# Refining a minibinder against a dioxygenase ferredoxin

The target was the ferredoxin subunit of the bifunctional 3-phenylpropionate/cinnamic acid dioxygenase, a small electron carrier. Its binding site spanned strands and loops, mixing acidic side chains with aromatic and aliphatic ones.

Target sequence: MTAESSSENTRWVRVCAVGDLDDDDAVRLDSRPPVSVFRSNGEYFCVDDTCTHETYSLADGWIENCVVECPLHMAKFCLRTGRPLNPPATTAVGTHPVRIEGGDIHVGLPDSYELKEGARSGTA

The starting design was a three-helix minibinder of 81 residues: DEKEKEEAEILIIYYLLLLINIFLFEESGNSYKAKEYEKKSKEKKKEFIEKYGKKKFKKLMKKYKKEFRKFLKLLLKLLKQ

All structures and effects described here came from a predictive model, and none was measured in an experiment. A script chose the mutations and applied each set to the current lead, the best design up to that point.

## L72M

The binder's L72, in helix 3, rested against a target leucine that also happened to be numbered 72. With methionine in its place, predicted binding was essentially unchanged, and the starting design remained the current lead. The longer side chain reached target M74 as well as target L72, but the extra contact brought no clear benefit.

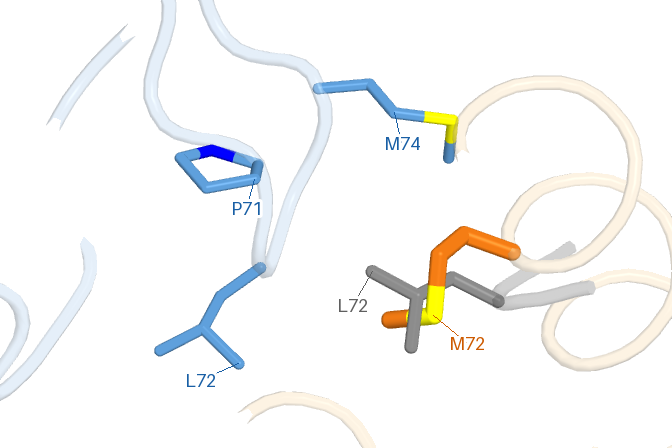
Binder L72M beside target P71, L72 and M74, with the old side chain in gray, the new one in orange and target residues in blue. Only one of the repeated predictions is pictured each time, with dashes for its possible hydrogen bonds; a bond that most other predictions lack is treated as absent in the text.

## F23L

Binder F23, in helix 1, only grazed target L72. Changing it to leucine left the design about as likely to bind, by the model, and the mutation was not kept. Leucine settled more fully against target L72, so either hydrophobic side chain seemed acceptable here.

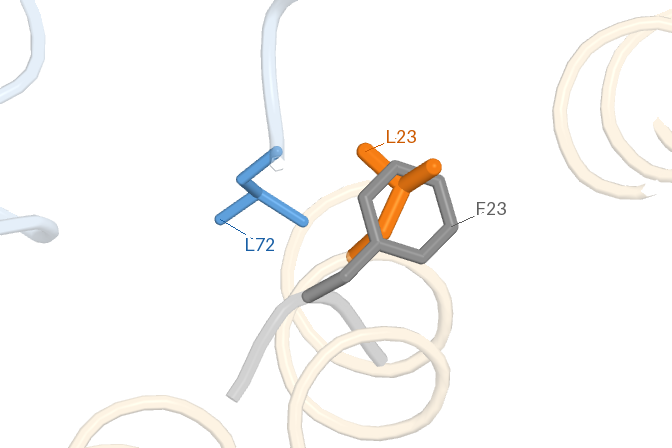
Binder F23L next to target L72.

## S31H

This variant put histidine in place of S31, a helix 2 residue with no consistent target contact. The calculation had no real preference, so the current lead stood. Histidine found no lasting partner either, as might be expected away from the interface. Elsewhere, binder K58 lost its hydrogen bond to the backbone of target D23 at no apparent cost.

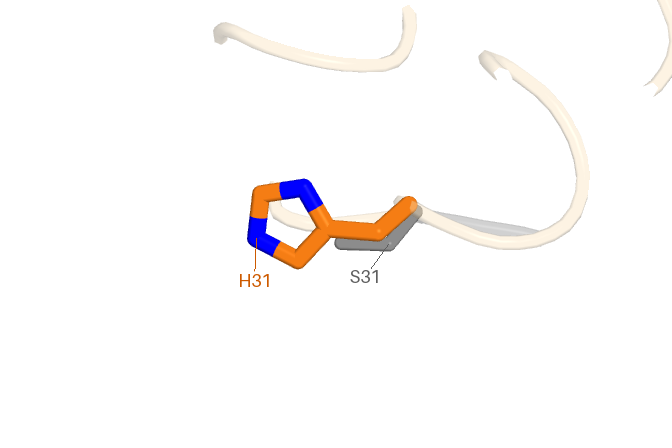
Binder S31H, with the old binder overlaid on the new pose and no target residue near enough to draw.

## K42Y+F68S+L72G

In helix 2, binder K42 sat near another positive charge, target R28. In helix 3, F68 lay against target W62 and P71, and binder L72 against target L72. Replacing them with tyrosine, serine and glycine, respectively, reduced predicted binding, and the variant was dropped.

The model could not place this binder reliably, leaving no new contacts to interpret. Removing two hydrophobic side chains and putting flexible glycine in a helix were plausible causes, though the three mutations could not be judged separately.

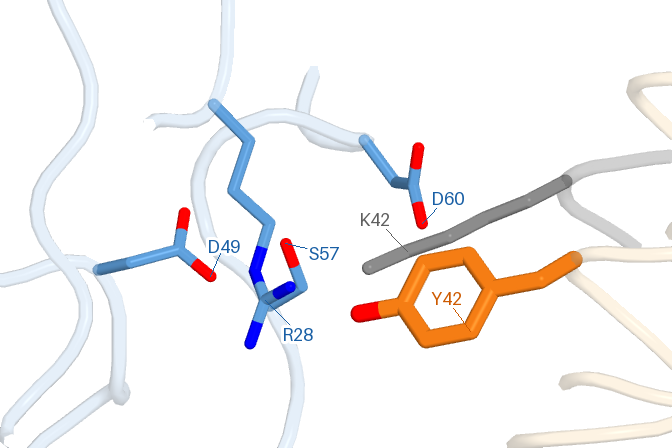
Binder K42Y with target R28, D49, S57 and D60.

## L19I

Binder L19, which leaned on target P71 from helix 1, became its isomer isoleucine. Predicted binding stayed about level, and leucine was retained. Isoleucine only brushed target Y56, P71 and L72, while binder E27 gained a hydrogen bond to target H73. Looser packing and the new bond may have offset each other.

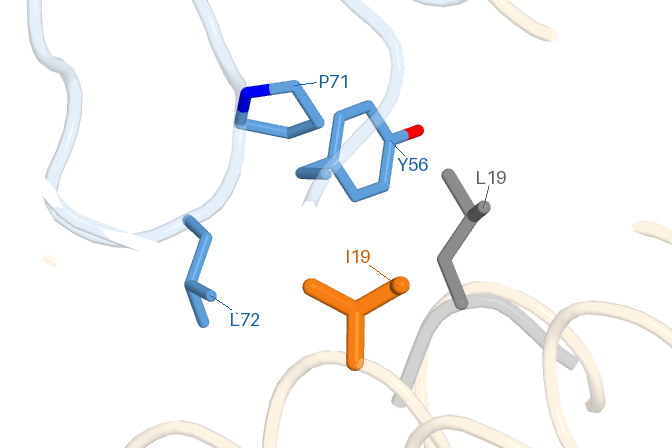
Binder L19I among target Y56, P71 and L72.

## K58S

From helix 3, K58 hydrogen-bonded to the backbone of target D23 and lay along target D25. Shortening it to serine was neither favored nor disfavored by the calculation, so the starting design continued as the current lead. Serine kept only a glancing contact with D25, suggesting that this lysine contributed little at that stage.

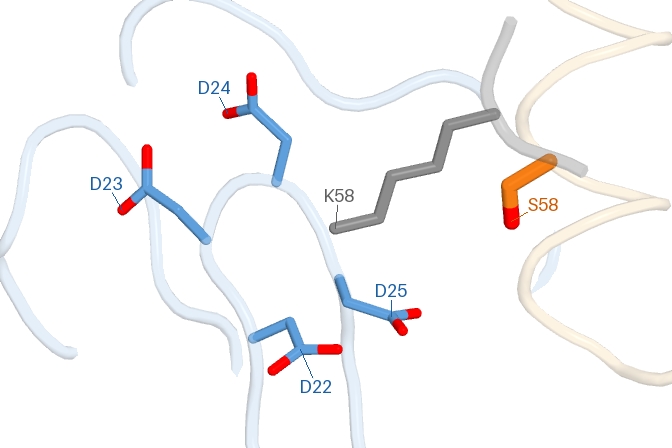
Binder K58S facing target D22, D23, D24 and D25.

## R69K

Binder R69, in helix 3, formed a salt bridge with target E69 and touched target M74. Swapping it for lysine improved predicted binding, and this variant became the current lead.

Lysine preserved both interactions and also packed against target W62 and E69. It did so despite approaching the positive charge of target K76, while binder K58 lost its bond to the target D23 backbone. Since the charge was the same, the gain may have come from a slimmer side chain fitting the surface more closely.

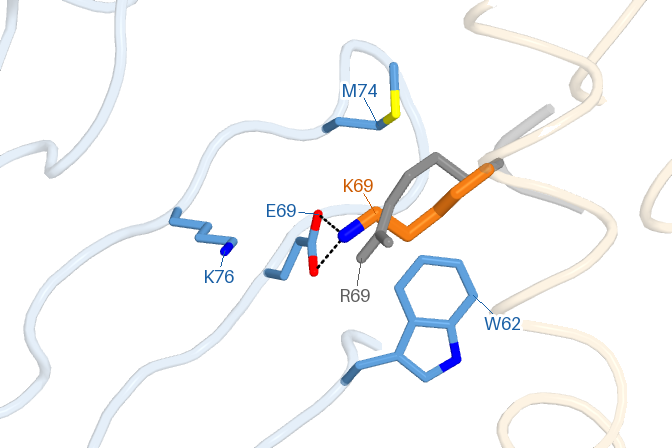
Binder R69K with target W62, E69, M74 and K76.

## E38Y+K46N+F68Y

In helix 2, E38 touched target T55, and K46 had no regular partner. In helix 3, F68 rested on target W62 and P71. With tyrosines at 38 and 68 and asparagine at 46, the design was more likely to bind, by the model, and all three mutations were carried forward.

Binder Y38 packed against target Y56 and hydrogen-bonded to the backbone of target S57. Binder Y68 kept the phenylalanine's contacts and added a hydrogen bond to the P71 backbone. N46 remained without a partner, and binder K54 gained contact with target D25. Each tyrosine combined ring packing with a polar anchor, a likely source of the gain, although neither was tested alone.

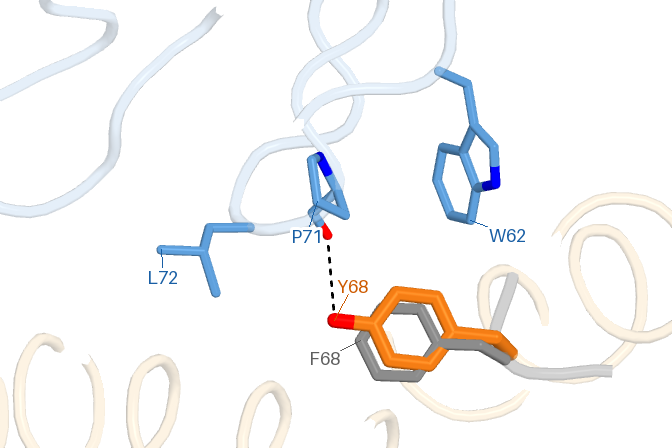
Binder F68Y against target W62, P71 and L72.

## E26L+K58N+K65F

Three charged binder residues changed together. E26, in helix 1, hydrogen-bonded to target T55 and H73. K58 now bonded to the backbone of target D23 and D24 and formed a salt bridge with D25. K65, in helix 3, lay on target W62 and paired with target E69. The calculation disfavored the combination of leucine, asparagine and phenylalanine, and the current lead was kept.

L26 merely skimmed target E54 and L72, and N58 did the same at target D24 and W62. F65 packed against target W62, E69 and P71, but binder Y68 lost its contact with W62. Giving up salt bridges and hydrogen bonds on an acidic surface probably outweighed the added packing.

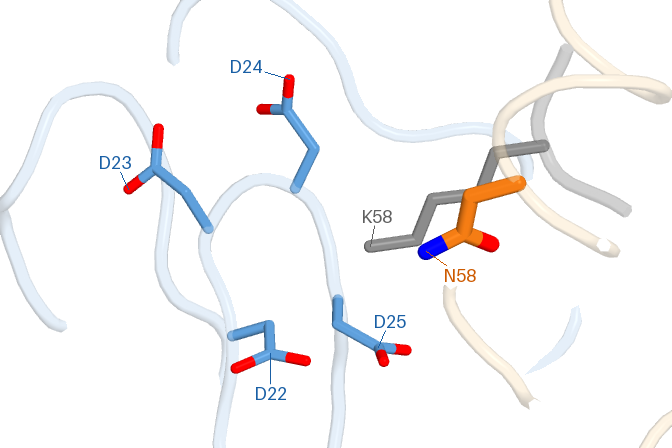
Binder K58N near target D22, D23, D24 and D25.

## I22L

Binder I22, in helix 1, sat against target L72. Predicted binding improved when it became leucine, giving a new current lead.

L22 reached target Y56 as well as target L72, and other contacts shifted with it. Binder Y15 gained a hydrogen bond to target W62, binder L16 packed against the same tryptophan, and binder K42 met target D60. The losses included binder K45's salt bridge to D60 and binder M61's backbone hydrogen bond to W62. Leucine branches farther from the backbone than isoleucine, which may have let helix 1 seat more closely.

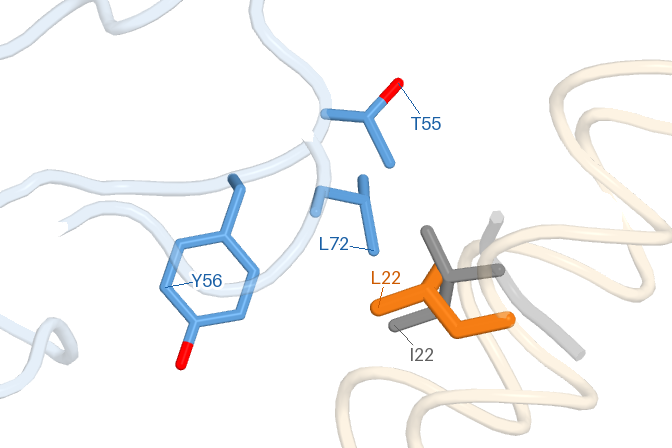
Binder I22L beside target T55, Y56 and L72.

## M61Y+K69F

Both mutations put aromatic rings on helix 3. M61 had rested on target W62, while K69 paired with target E69, touched M74 and lay near K76. Predicted binding was sharply reduced, and the variant was discarded.

Y61 still contacted W62. F69 packed against target E69, P71 and M74 but could not form the salt bridge. Helix 1 also suffered, as Y15 lost its hydrogen bond to target W62, L16 its packing there, and L22 its contact with target Y56. One possible cause was a nonpolar ring covering a carboxylate without offering it a partner.

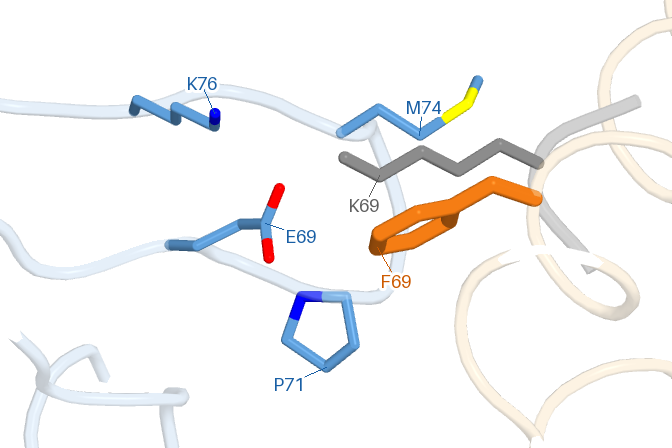
Binder K69F with target E69, P71, M74 and K76.

## Y15V+K54R+M61Y

Binder Y15 and M61 both lay against target W62, with Y15 also hydrogen-bonding to it. K54, in helix 3, bonded to the target D23 backbone and paired with D25. The triple mutation left predicted binding roughly unchanged and was not adopted.

V15 made no lasting contact, and R54 kept only the salt bridge. Y61, however, added hydrogen bonds involving the backbone at target D60 and W62, which perhaps compensated. Because M61Y was tolerated here, K69F looked the likelier cause of the previous drop, though the accompanying mutations left that uncertain.

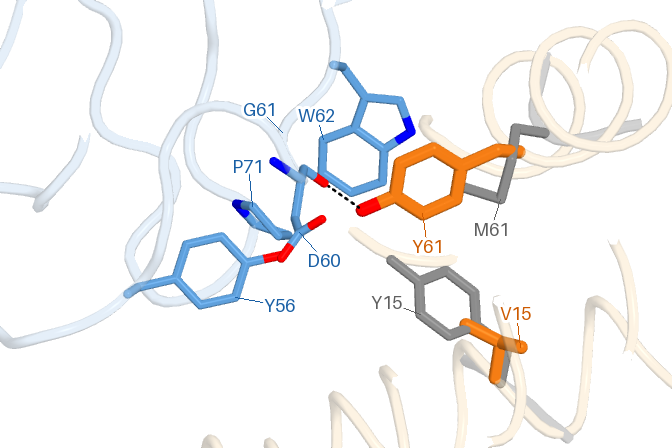
Binder M61Y and Y15V with target Y56, D60, G61, W62 and P71, the old binder superimposed on the new pose.

## E26V+K69Y

Binder E26 touched and hydrogen-bonded to target T55. K69 still had its salt bridge to target E69, close to target M74 and K76. The calculation favored valine and tyrosine at these positions, and both entered the current lead.

V26 kept the packing against T55 without the hydrogen bond. Y69 spread across target W62, E69, P71 and M74 and hydrogen-bonded to E69. Binder L19 also reached W62, although binder K65 now lay near the like charge of target K76. Tyrosine plausibly suited this spot because it offered a broad ring plus the hydroxyl that phenylalanine lacked.

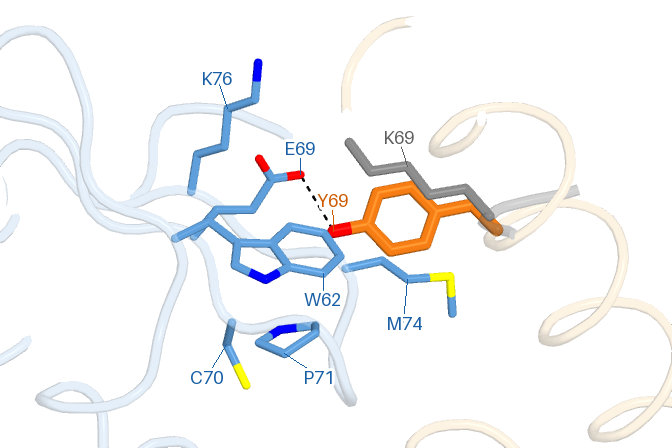
Binder K69Y among target W62, E69, C70, P71, M74 and K76.

## F57H+Y68H

Two helix 3 aromatics became histidines. F57 and Y68 both contacted target W62, and Y68 also bonded to the target P71 backbone. By the model, this variant was far less likely to bind, so it was set aside.

No dependable binding arrangement emerged, so contacts could not explain the result. Smaller, more polar rings may have covered the tryptophan poorly, but the cost of each mutation remained unknown.

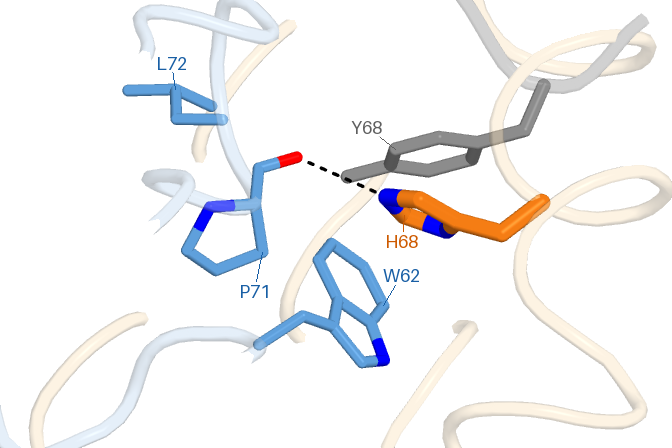
Binder Y68H beside target W62, P71 and L72.

## Y15F

This mutation removed just the hydroxyl from binder Y15, which both touched and hydrogen-bonded to target W62. Predicted binding was reduced, and tyrosine stayed.

F15 had no consistent target contact. Binder L16 and L19 also came away from W62, and binder K45 lost a hydrogen bond to the target G61 backbone. The hydroxyl appeared to help hold helix 1 in place. The earlier Y15V had been tolerated, but in a different design where Y61 supplied other hydrogen bonds.

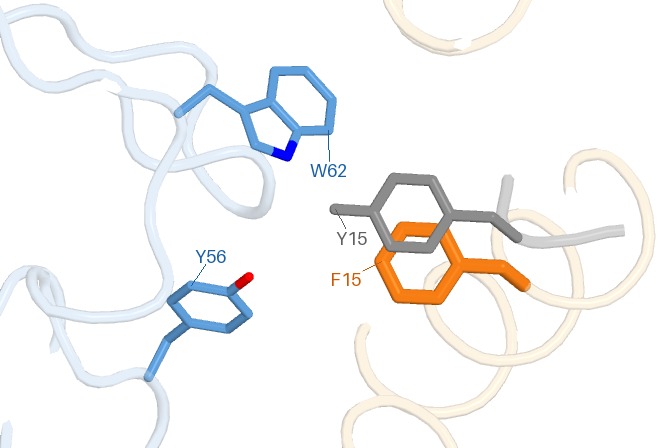
Binder Y15F near target Y56 and W62.

## Y69H

Binder Y69 covered target W62, E69, P71 and M74 while hydrogen-bonding to the glutamate. Histidine in its place was strongly disfavored by the calculation, leaving the current lead intact.

H69 retained the hydrogen bond but packed only against M74, and binder Y15 and L19 lost their hold on W62. New polar contacts, including salt bridges from binder K45 and K58 to target D60 and D25, did not compensate. A bond to the glutamate was apparently insufficient without tyrosine's wider packing.

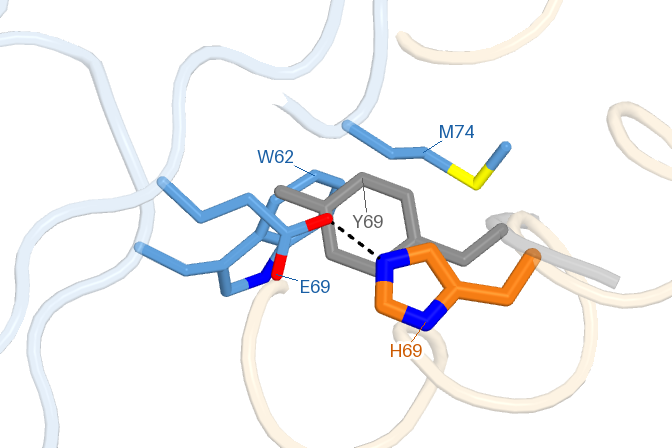
Binder Y69H with target W62, E69 and M74, the old binder overlaid on the new pose.

## Y69K

Here the same tyrosine, spanning target W62, E69, P71 and M74, reverted to lysine while binder V26 remained. Predicted binding was greatly reduced, and Y69 was kept.

Lysine restored the salt bridge to target E69 and touched M74, but it missed W62 and P71 and sat near the positive target K76. Binder Y15 and L16 also lost contact with W62. This single change showed that Y69 mattered in the V26 background, suggesting that it had driven the gain from E26V+K69Y.

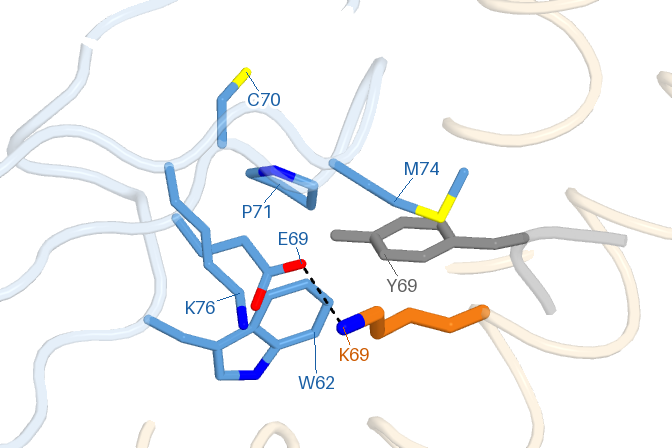
Binder Y69K with target W62, E69, C70, P71, M74 and K76.

## The resulting design

The best design overall was the one produced by E26V+K69Y. It differed from the start by I22L+E26V+E38Y+K46N+F68Y+R69Y, with greatly improved predicted binding and a confidently modelled interface.

Final sequence: DEKEKEEAEILIIYYLLLLINLFLFVESGNSYKAKEYYKKSKEKKNEFIEKYGKKKFKKLMKKYKKEYYKFLKLLLKLLKQ

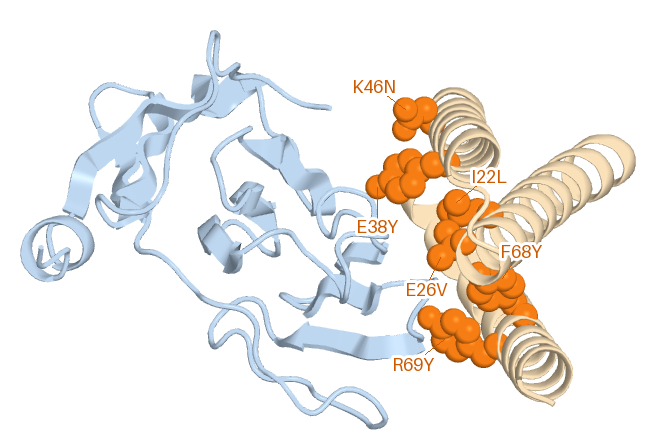
The whole final complex, with the target in pale blue, the binder in pale orange and side chains that differ from the start as orange spheres.

## What this target wants from a binder

The predictions favored surrounding target W62 with aromatic and aliphatic side chains: Y15, L16 and L19 from helix 1, and F57, M61, Y68 and Y69 from helix 3. Binder L22 extended this packing to target Y56 and L72, while binder L72 and K73 covered target M74.

They also favored tyrosine where a ring could pack and hydrogen-bond at once. The evidence was clearest at binder position 69, facing target E69, and position 15, facing W62. Binder Y38 and Y68, bonded to the target backbone at S57 and P71, fitted the same pattern but were only tested in combinations. Around this core, binder lysines 42, 58, 62 and 65 paired with target D60, D24, E64 and E69, respectively.

The calculation argued against replacing binder Y69 with histidine or lysine, or simply removing the hydroxyl of Y15. It also disfavored combinations that put phenylalanine at 69, shrank the aromatics at 57 and 68, or removed several polar contacts together. Extra salt bridges elsewhere did not rescue predicted binding once Y69 and the contacts around target W62 were lost.